Designing a minibinder against an HTH marR-type domain protein

The target is an HTH marR-type domain-containing protein from Eubacteriales, and the binder is a 65-residue minibinder. Everything said here about structure and binding was computed, not measured.

Target sequence: MSKKMTAFGSKFIQTSKAISKKRQKLAETVGLEAAPAVAVMGEKKAKVSRCMVEILLCLDQSKTPQAVRDVSFDTEYSKGMISRCVENLRQQGYVTVERNVQDRRAVCIALTEKAKPVIADFHAKEKEMIETLYAGLNDADIQDLDRILEIVQANIADM

Starting binder sequence: MDEYERVWELYRELKRRIYAASGGDPSREDQRLLDIFAGFMILARINPAFARVLARQLKIAIESV

Modelled complex:
Amino acid sequence: MSKKMTAFGSKFIQTSKAISKKRQKLAETVGLEAAPAVAVMGEKKAKVSRCMVEILLCLDQSKTPQAVRDVSFDTEYSKGMISRCVENLRQQGYVTVERNVQDRRAVCIALTEKAKPVIADFHAKEKEMIETLYAGLNDADIQDLDRILEIVQANIADM
Amino acid sequence: MDEYERVWELYRELKRRIYAASGGDPSREDQRLLDIFAGFMILARINPAFARVLARQLKIAIESV
Repeated sequence: MSKKMTAFGSKFIQTSKAISKKRQKLAETVGLEAAPAVAVMGEKKAKVSRCMVEILLCLDQSKTPQAVRDVSFDTEYSKGMISRCVENLRQQGYVTVERNVQDRRAVCIALTEKAKPVIADFHAKEKEMIETLYAGLNDADIQDLDRILEIVQANIADM
Repeated sequence: MDEYERVWELYRELKRRIYAASGGDPSREDQRLLDIFAGFMILARINPAFARVLARQLKIAIESV
């Protein structure tokens, strides 16, 4: 693959990854009190804190109780890591864990009221970060991006 | 009804299809595609116009899997 083509593709990937990394750093700042006090000692403290916050955000986005495998899929943490972080969250009162009587999913994880302030704090920080990323952009710029893509796509289809 | 919620559901569907098609081991190219959408959809959370752009592109990507 030519260096020019790789460099162009890398810009899109690097920009997207940089946005994701900024969001991950916000998860570390939300501060789940006592999260490091529960023994997940084989993992870095920051990774455990990020995982715990990501579980809460995943459950909030889904609007419904989720199984460990669904949370693992959405967050891309291993099922083992999710299970350990869920137990930490449960012991601290942020989630409940109940068995699914239908057998398709062994347990269902649901948010408690205690999780709401943590999730709200994250969303406020995320909103501020996103507003900063839009500095210098407006709705017309976004519409131009969409129009440019549609024009190029239409020209390809006519070939 | 929420523009971001639609983007999230489409992203999740794309991811499901890619994982199913790859037997749970997506190619490097498919991982890059998911990474691109994952990062840029964060921007869609507070901007409905950007969310609509991403939703259109996600639908196209889903049809290509």

The first design combined three replacements in the binder: Ile36 to Val, Leu43 to Phe and Arg56 to Pro. In the second helix, Ile36 touched the target's Ile13 and its backbone hydrogen-bonded to Ser16, while Leu43 lay against Ile19, Leu133 and Tyr134. Arg56, in the third helix, formed salt bridges with Asp146 and Glu150. Predicted affinity was far lower, and the starting design stayed the working design. No reliable placement emerged, so new contacts cannot be read. Proline disrupts helices and carries no charge, which may have contributed, but the three effects cannot be separated.

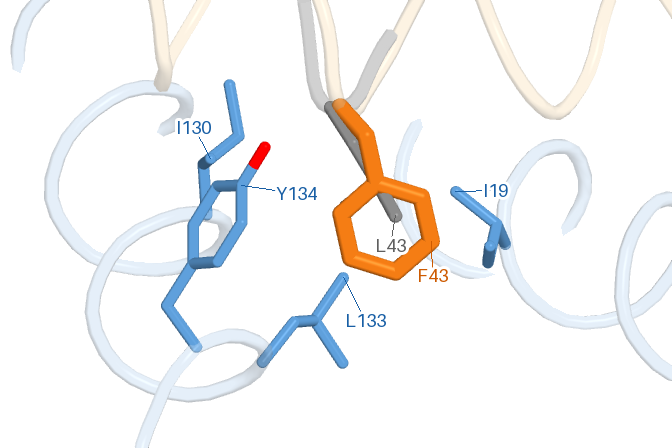
Close-up of the binder's Leu43 to Phe laid onto the earlier design's pose, with the old side chain gray, the new one orange and the target's Ile19, Ile130, Leu133 and Tyr134 blue. The close-ups each come from a single predicted structure, whose polar contacts are dashed; the discussion ignores those that don't recur across predictions.

The next design made one replacement, Gln57 to Arg, in the third helix, where Gln57 rested on the target's Leu149. It scored far below the working design and was not kept. The model gave no trustworthy pose, and the known contacts don't explain so large a drop.

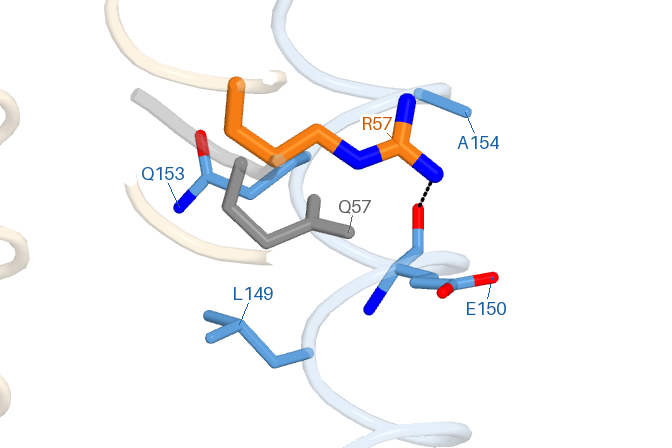
Close-up of the binder's Gln57 to Arg, with the target's Leu149, Glu150, Gln153 and Ala154.

Three replacements in the second helix followed: Arg32 to His, Phe40 to Leu and Ile42 to Phe. Arg32 touched the target's Ile13; Phe40 covered Thr15, Ser16 and Ile19; Ile42 met Ile19, Arg23 and Ile130. The modelled interface deteriorated, and the edits were dropped. His32 still met Ile13, but Leu40 reached only Phe12 and Phe42 only Arg23. The binder's Asp35 also lost its backbone hydrogen bond to Ser16, although Ile46 gained Tyr134 and Phe50 gained Leu145. The reduced nonpolar contact with Ile19 probably hurt.

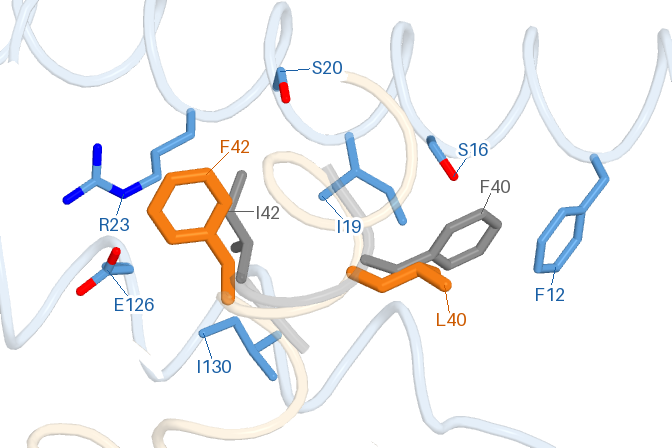
Close-up of the binder's Ile42 to Phe and Phe40 to Leu, with the target's Phe12, Ser16, Ile19, Ser20, Arg23, Glu126 and Ile130.

Ile36 to Ala was then tried alone. Ile36 offered the target a nonpolar side chain against Ile13 and a backbone hydrogen bond to Ser16. The replacement was predicted to be neutral, and the working design stayed as it was. Ala36 lost the Ile13 contact but kept the backbone bond, and Phe40 gained a backbone bond to Ser16 as well, which may have offset the smaller side chain.

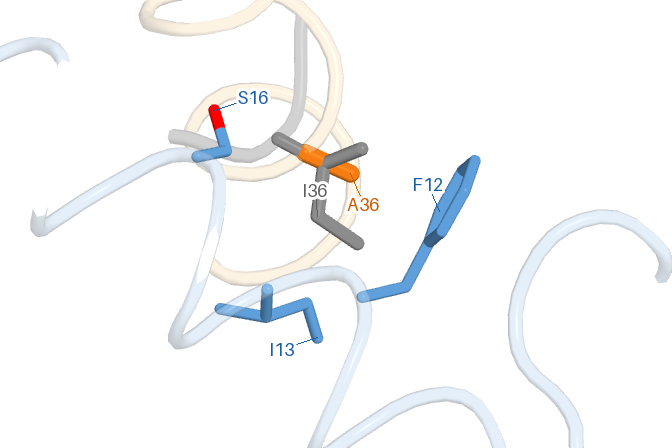
Close-up of the binder's Ile36 to Ala, with the target's Phe12, Ile13 and Ser16.

Another design joined Tyr4 to Leu and Arg12 to Lys in the first helix with Leu43 to Ser in the second. Tyr4 made only slight contact with the target's Gln61, Arg12 formed a salt bridge with Asp74, and Leu43 met Ile19, Leu133 and Tyr134. This combination was predicted to be strongly deleterious and was discarded. No dependable pose was available. Lysine keeps the positive charge at position 12, so the small, polar serine facing nonpolar residues is a likelier contributor, though this design cannot prove it.

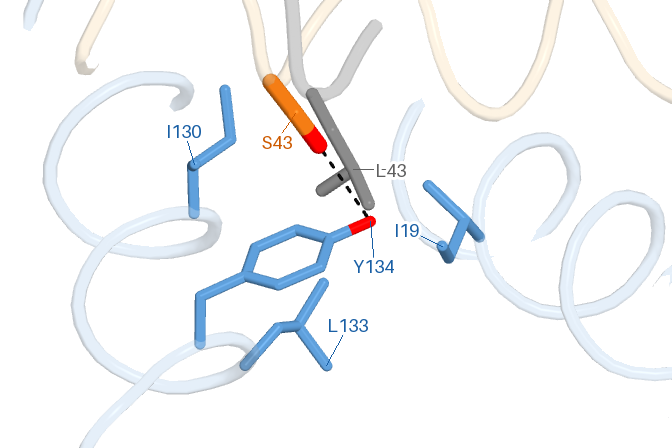
Close-up of the binder's Leu43 to Ser, with the target's Ile19, Ile130, Leu133 and Tyr134.

Tyr4 to Glu, Arg32 to Lys and Ile46 to Leu came together next. Tyr4 grazed the target's Gln61, Arg32 touched Ile13, and Ile46, near the end of the second helix, met Ile130 and Glu131. Predicted affinity was about unchanged, so none was carried forward. Glu4 still only grazed Gln61, Lys32 held no steady contact, and Leu46 met Lys127 and Ile130. Nearby, the binder's Arg45 exchanged His123 for Ile130. Leucine is as nonpolar as isoleucine, in keeping with the small effect.

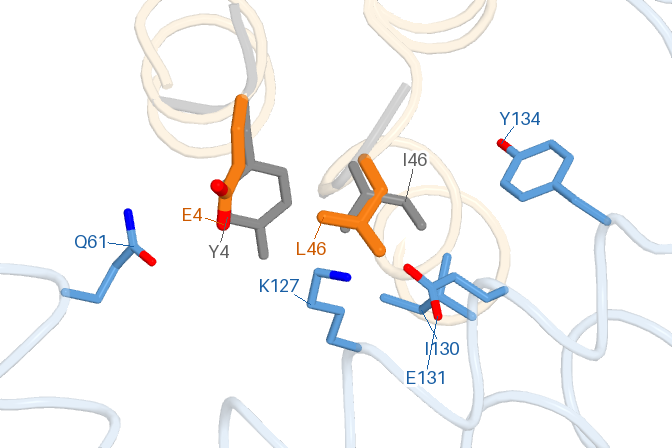
Close-up of the binder's Ile46 to Leu and Tyr4 to Glu, with the target's Gln61, Lys127, Ile130, Glu131 and Tyr134.

The following design carried Arg16 to Val, Leu43 to Ser and Arg56 to Lys. Arg16, in the first helix, lightly touched the target's Phe73; Leu43 met Ile19, Leu133 and Tyr134; Arg56 bridged to Asp146 and Glu150. It scored far below the working design, which was retained. Val16 rested on Phe73 and Lys56 kept both salt bridges, but Ser43 reached only Tyr134, now with a hydrogen bond. Lost nonpolar contact at position 43 is a plausible cause.

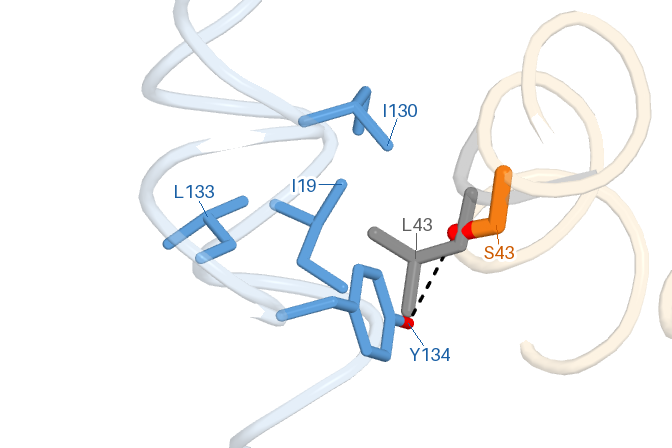
Close-up of the binder's Leu43 to Ser, with the target's Ile19, Ile130, Leu133 and Tyr134.

Ile46 to Glu was a single replacement at the position that had met the target's Ile130 and Glu131. The modelled interface improved, and Glu46 was carried forward. The new side chain lay against Lys127 and Ile130 and formed a salt bridge with Lys127, while Arg45 lost its hydrogen bond to His123. Opposite charges probably account for the gain.

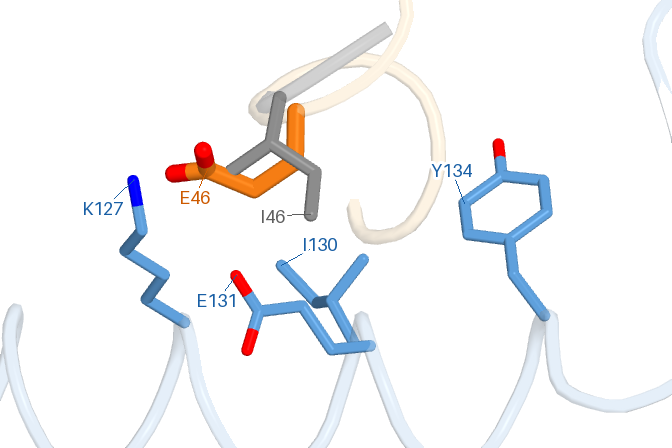
Close-up of the binder's Ile46 to Glu, with the target's Lys127, Ile130, Glu131 and Tyr134.

On this new working design, Ile42 to Phe was tested alone. Ile42 touched the target's Ile19, Arg23 and Ile130. The replacement was predicted to be deleterious, and Ile42 stayed. Phe42 kept Ile19 and Arg23 but lost Ile130, and the binder's Trp8 lost Ser62. The larger aromatic ring probably suited this site less well.

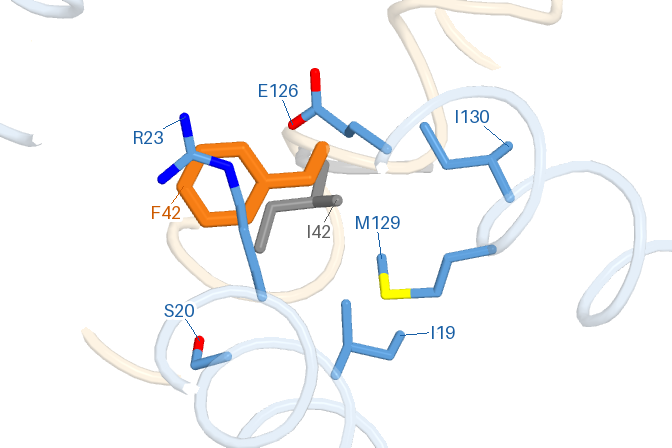
Close-up of the binder's Ile42 to Phe, with the target's Ile19, Ser20, Arg23, Glu126, Met129 and Ile130.

Arg12 to Trp, Leu43 to Phe and Arg56 to Glu formed the next design. Arg12 paired with the target's Asp74, Leu43 met Ile19, Leu133 and Tyr134, and Arg56 bridged to Asp146 and Glu150. Predicted affinity was much lower, and nothing was carried forward. The pose was too uncertain to read contacts from. Glu56 would put a negative charge near two others, a likely but unisolated problem.

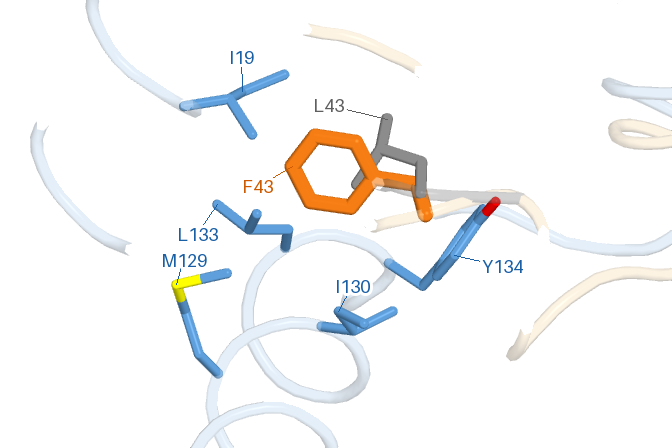
Close-up of the binder's Leu43 to Phe laid onto the earlier design's pose, with the target's Ile19, Met129, Ile130, Leu133 and Tyr134.

Ala38 to Asn, Phe40 to Asp and Asn47 to Tyr were then combined. Ala38 had minor contact with the target's Ser20, Phe40 covered Phe12, Thr15, Ser16 and Ile19, and Asn47, in the loop after the second helix, met Tyr134. The set was predicted to be highly deleterious and was rejected. Its placement could not be trusted. A charged aspartate probably suits the nonpolar Phe12 and Ile19 poorly, but the other two edits may also have contributed.

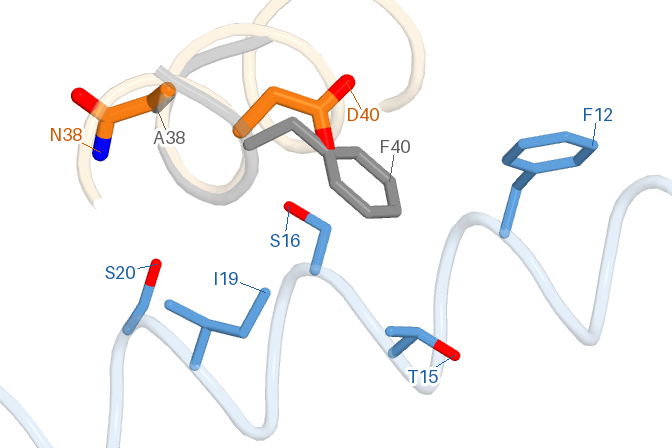
Close-up of the binder's Phe40 to Asp and Ala38 to Asn laid onto the earlier design's pose, with the target's Phe12, Thr15, Ser16, Ile19 and Ser20.

A third-helix design held Ala49 to Leu, Gln57 to Arg and Lys59 to Glu. Ala49 just reached the target's Ile142, Gln57 touched Leu149 and hydrogen-bonded to Gln153, and Lys59 had no steady contact. It scored above the working design, and all three replacements were carried forward. Leu49 met Asp139, Ile142 and Gln143; Arg57 kept Leu149 and gained a salt bridge with Glu150; Glu59 still touched nothing steadily. Arg56 lost its salt bridge with Asp146. Added nonpolar surface and the new charge pair may have helped, but the credit cannot be divided, especially as Arg57 alone had fared badly on the starting design.

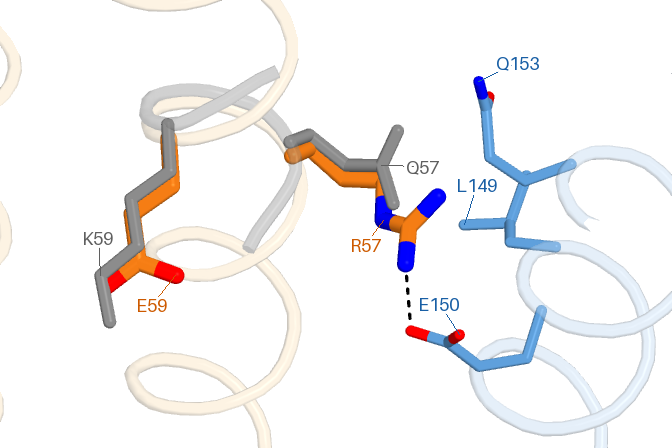
Close-up of the binder's Gln57 to Arg and Lys59 to Glu, with the target's Leu149, Glu150 and Gln153.

Next came Lys15 to Arg, Arg45 to His and Ile60 to Phe. Lys15, in the first helix, bridged to the target's Glu76 and hydrogen-bonded to the backbone of Phe73. Arg45 bridged to Glu126, hydrogen-bonded to Gln61 and touched His123, and Ile60, in the third helix, met Gln153. The modelled interface deteriorated sharply, and the working design was unchanged. No usable pose resulted. Arginine preserves the charge at position 15, whereas histidine is often uncharged, so a weakened pairing with Glu126 is one possible reason.

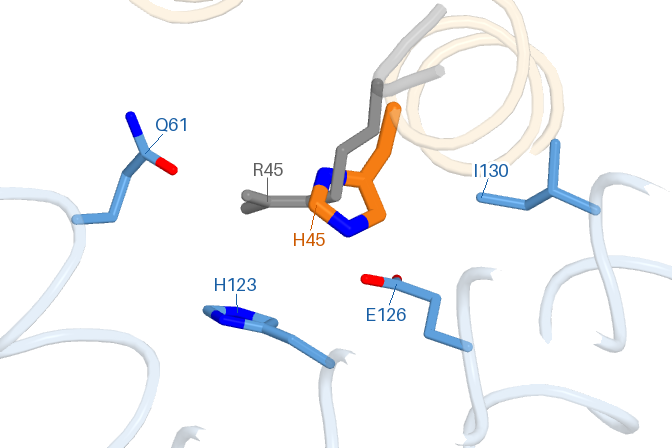
Close-up of the binder's Arg45 to His laid onto the earlier design's pose, with the target's Gln61, His123, Glu126 and Ile130.

Arg12 to Ala, Lys15 to Glu and Ile60 to Met followed. Arg12 paired with the target's Asp74, Lys15 with Glu76, and Ile60 rested on Gln153. Predicted affinity fell a long way, and the edits were abandoned. The binder could not be placed with confidence. Removing one positive charge and reversing another beside acidic residues is the likely reason, although Met60 was changed too.

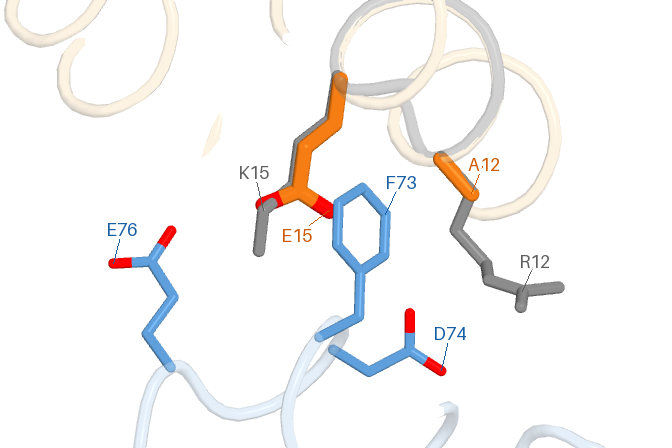
Close-up of the binder's Lys15 to Glu and Arg12 to Ala laid onto the earlier design's pose, with the target's Phe73, Asp74 and Glu76.

Trp8 to Arg, Ala21 to Lys and Arg57 to Gln made up another design. Trp8, in the first helix, touched the target's Gln61 and Ser62; Ala21 had no steady contact; Arg57 met Leu149 and bridged to Glu150. The combination was predicted to be neutral and was not adopted. Arg8 hydrogen-bonded to Gln61 but lost Ser62, Lys21 stayed free, and Gln57 exchanged the salt bridge for a hydrogen bond to Gln153. Elsewhere, Ile36 gained Phe12 and Arg45 lost its bond to Gln61. These gains and losses may have roughly balanced.

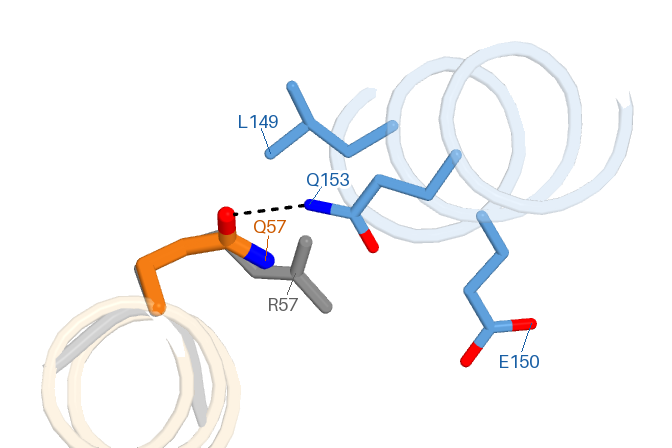
Close-up of the binder's Arg57 to Gln, with the target's Leu149, Glu150 and Gln153.

Gly39 to Asp, Leu43 to Met and Arg57 to Ser were introduced together. Gly39 made a backbone hydrogen bond to the target's Ser16, Leu43 met Ile19, Leu133 and Tyr134, and Arg57 bridged to Glu150. This design scored far below the working design and was set aside. Its contacts could not be resolved. Aspartate adds bulk and charge where glycine had no side chain, a possible cause that remains unseparated from the others.

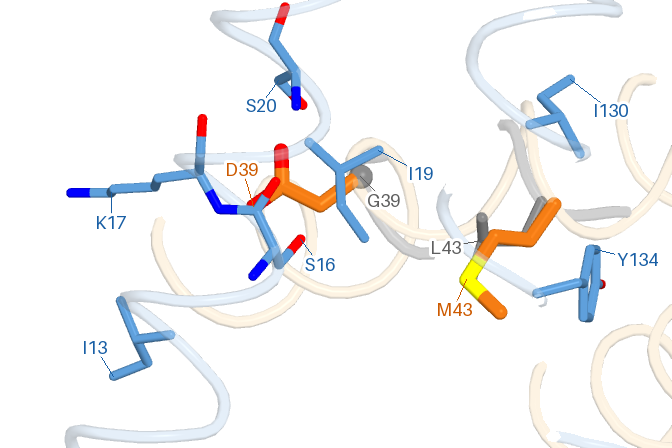
Close-up of the binder's Leu43 to Met and Gly39 to Asp laid onto the earlier design's pose, with the target's Ile13, Ser16, Lys17, Ile19, Ser20, Ile130 and Tyr134.

Trp8 to Tyr, Arg32 to Asp and Arg56 to Lys came next. Trp8 touched the target's Gln61 and Ser62, Arg32 met Ile13, and Arg56 bridged to Glu150. Predicted affinity was higher, and all three were carried forward. Tyr8 kept only Gln61, Asp32 still met Ile13, and Lys56 bridged to Asp146 instead of Glu150. These contacts do not clearly explain the gain or show which replacement mattered.

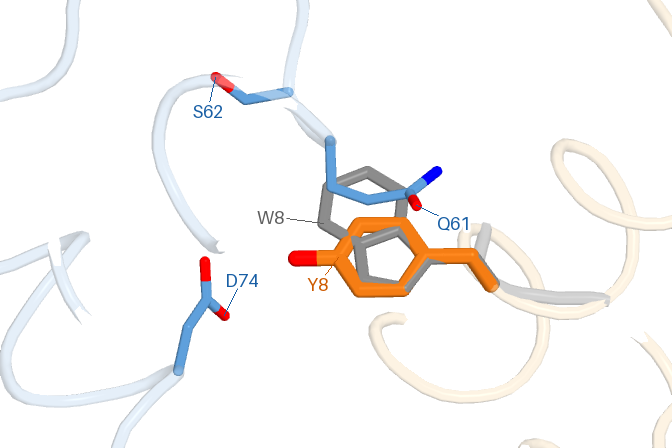
Close-up of the binder's Trp8 to Tyr, with the target's Gln61, Ser62 and Asp74.

Tyr8 to Trp, Leu49 to Ser and Phe50 to His were tried on that design. Tyr8 touched the target's Gln61, Leu49 met Asp139 and Ile142, and Phe50, also in the third helix, rested on Ile142. The group was predicted to be severely deleterious and was not kept. No firm pose was found. Two more polar side chains facing Ile142 offer a likely reason, but restoring Trp8 may have mattered too.

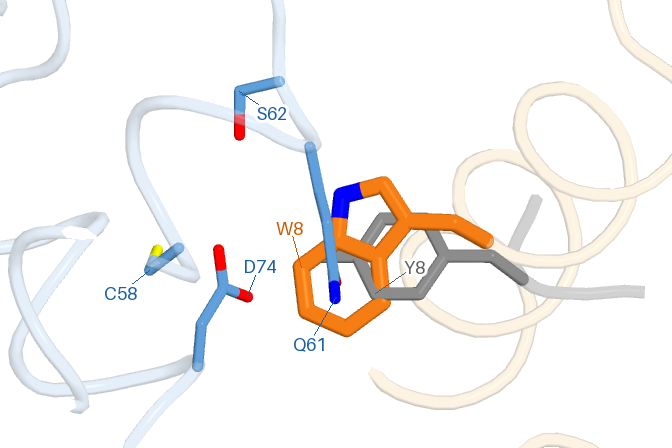
Close-up of the binder's Tyr8 to Trp, with the target's Cys58, Gln61, Ser62 and Asp74.

The best design overall was therefore the one carrying Tyr8, Asp32, Glu46, Leu49, Lys56, Arg57 and Glu59. It scored far above the starting design, with a confidently predicted interface.

Final binder sequence: MDEYERVYELYRELKRRIYAASGGDPSREDQDLLDIFAGFMILARENPLFARVLAKRLEIAIESV

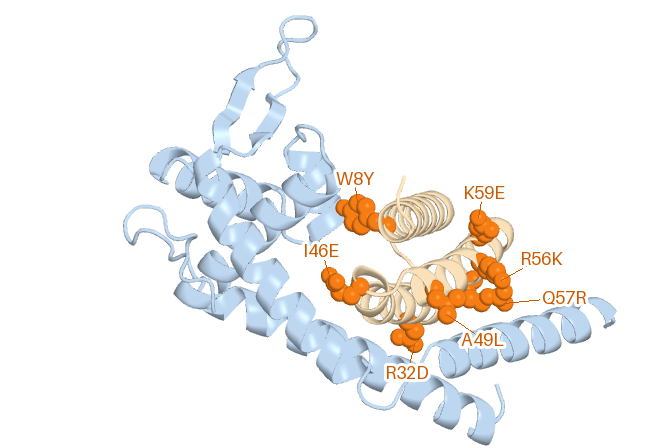
The whole final complex, with the target pale blue, the binder pale orange and the side chains that differ from the start shown as orange spheres.

For this target, the predictions favor a nonpolar center on the binder's second helix. Leu43 faces the target's Ile19, Leu133 and Tyr134; designs with Phe, Ser or Met there all scored far lower, though always alongside other edits. Ile42 is better supported, since Phe was deleterious even alone. Phe40 suits the patch around Phe12 and Ile19, and both Leu and Asp appeared there only in poorer combinations. Position 36 is more forgiving: Ala was neutral alone and kept the backbone bond to Ser16.

Around that center, charge should complement the target. Glu46 is the clearest gain, made alone beside Lys127, although the final model shows contact there without a listed salt bridge. Arg12 and Lys15 face Asp74 and Glu76, and Arg45 faces Glu126; keeping them positive is the cautious choice, as their replacements were tested only in groups. Lys56 and Arg57 face Asp146 and Glu150, but position 57 depends on its surroundings: Arg failed alone at the start, sat in a better combination later, and could return to Gln within a neutral one. On the third helix, nonpolar Leu49 and Phe50 suit Ile142.

The predictions advise against polar or bulkier side chains in the nonpolar center, negative charges facing the target's acidic residues, and proline within the third helix, with the last two cautions resting on combined edits alone.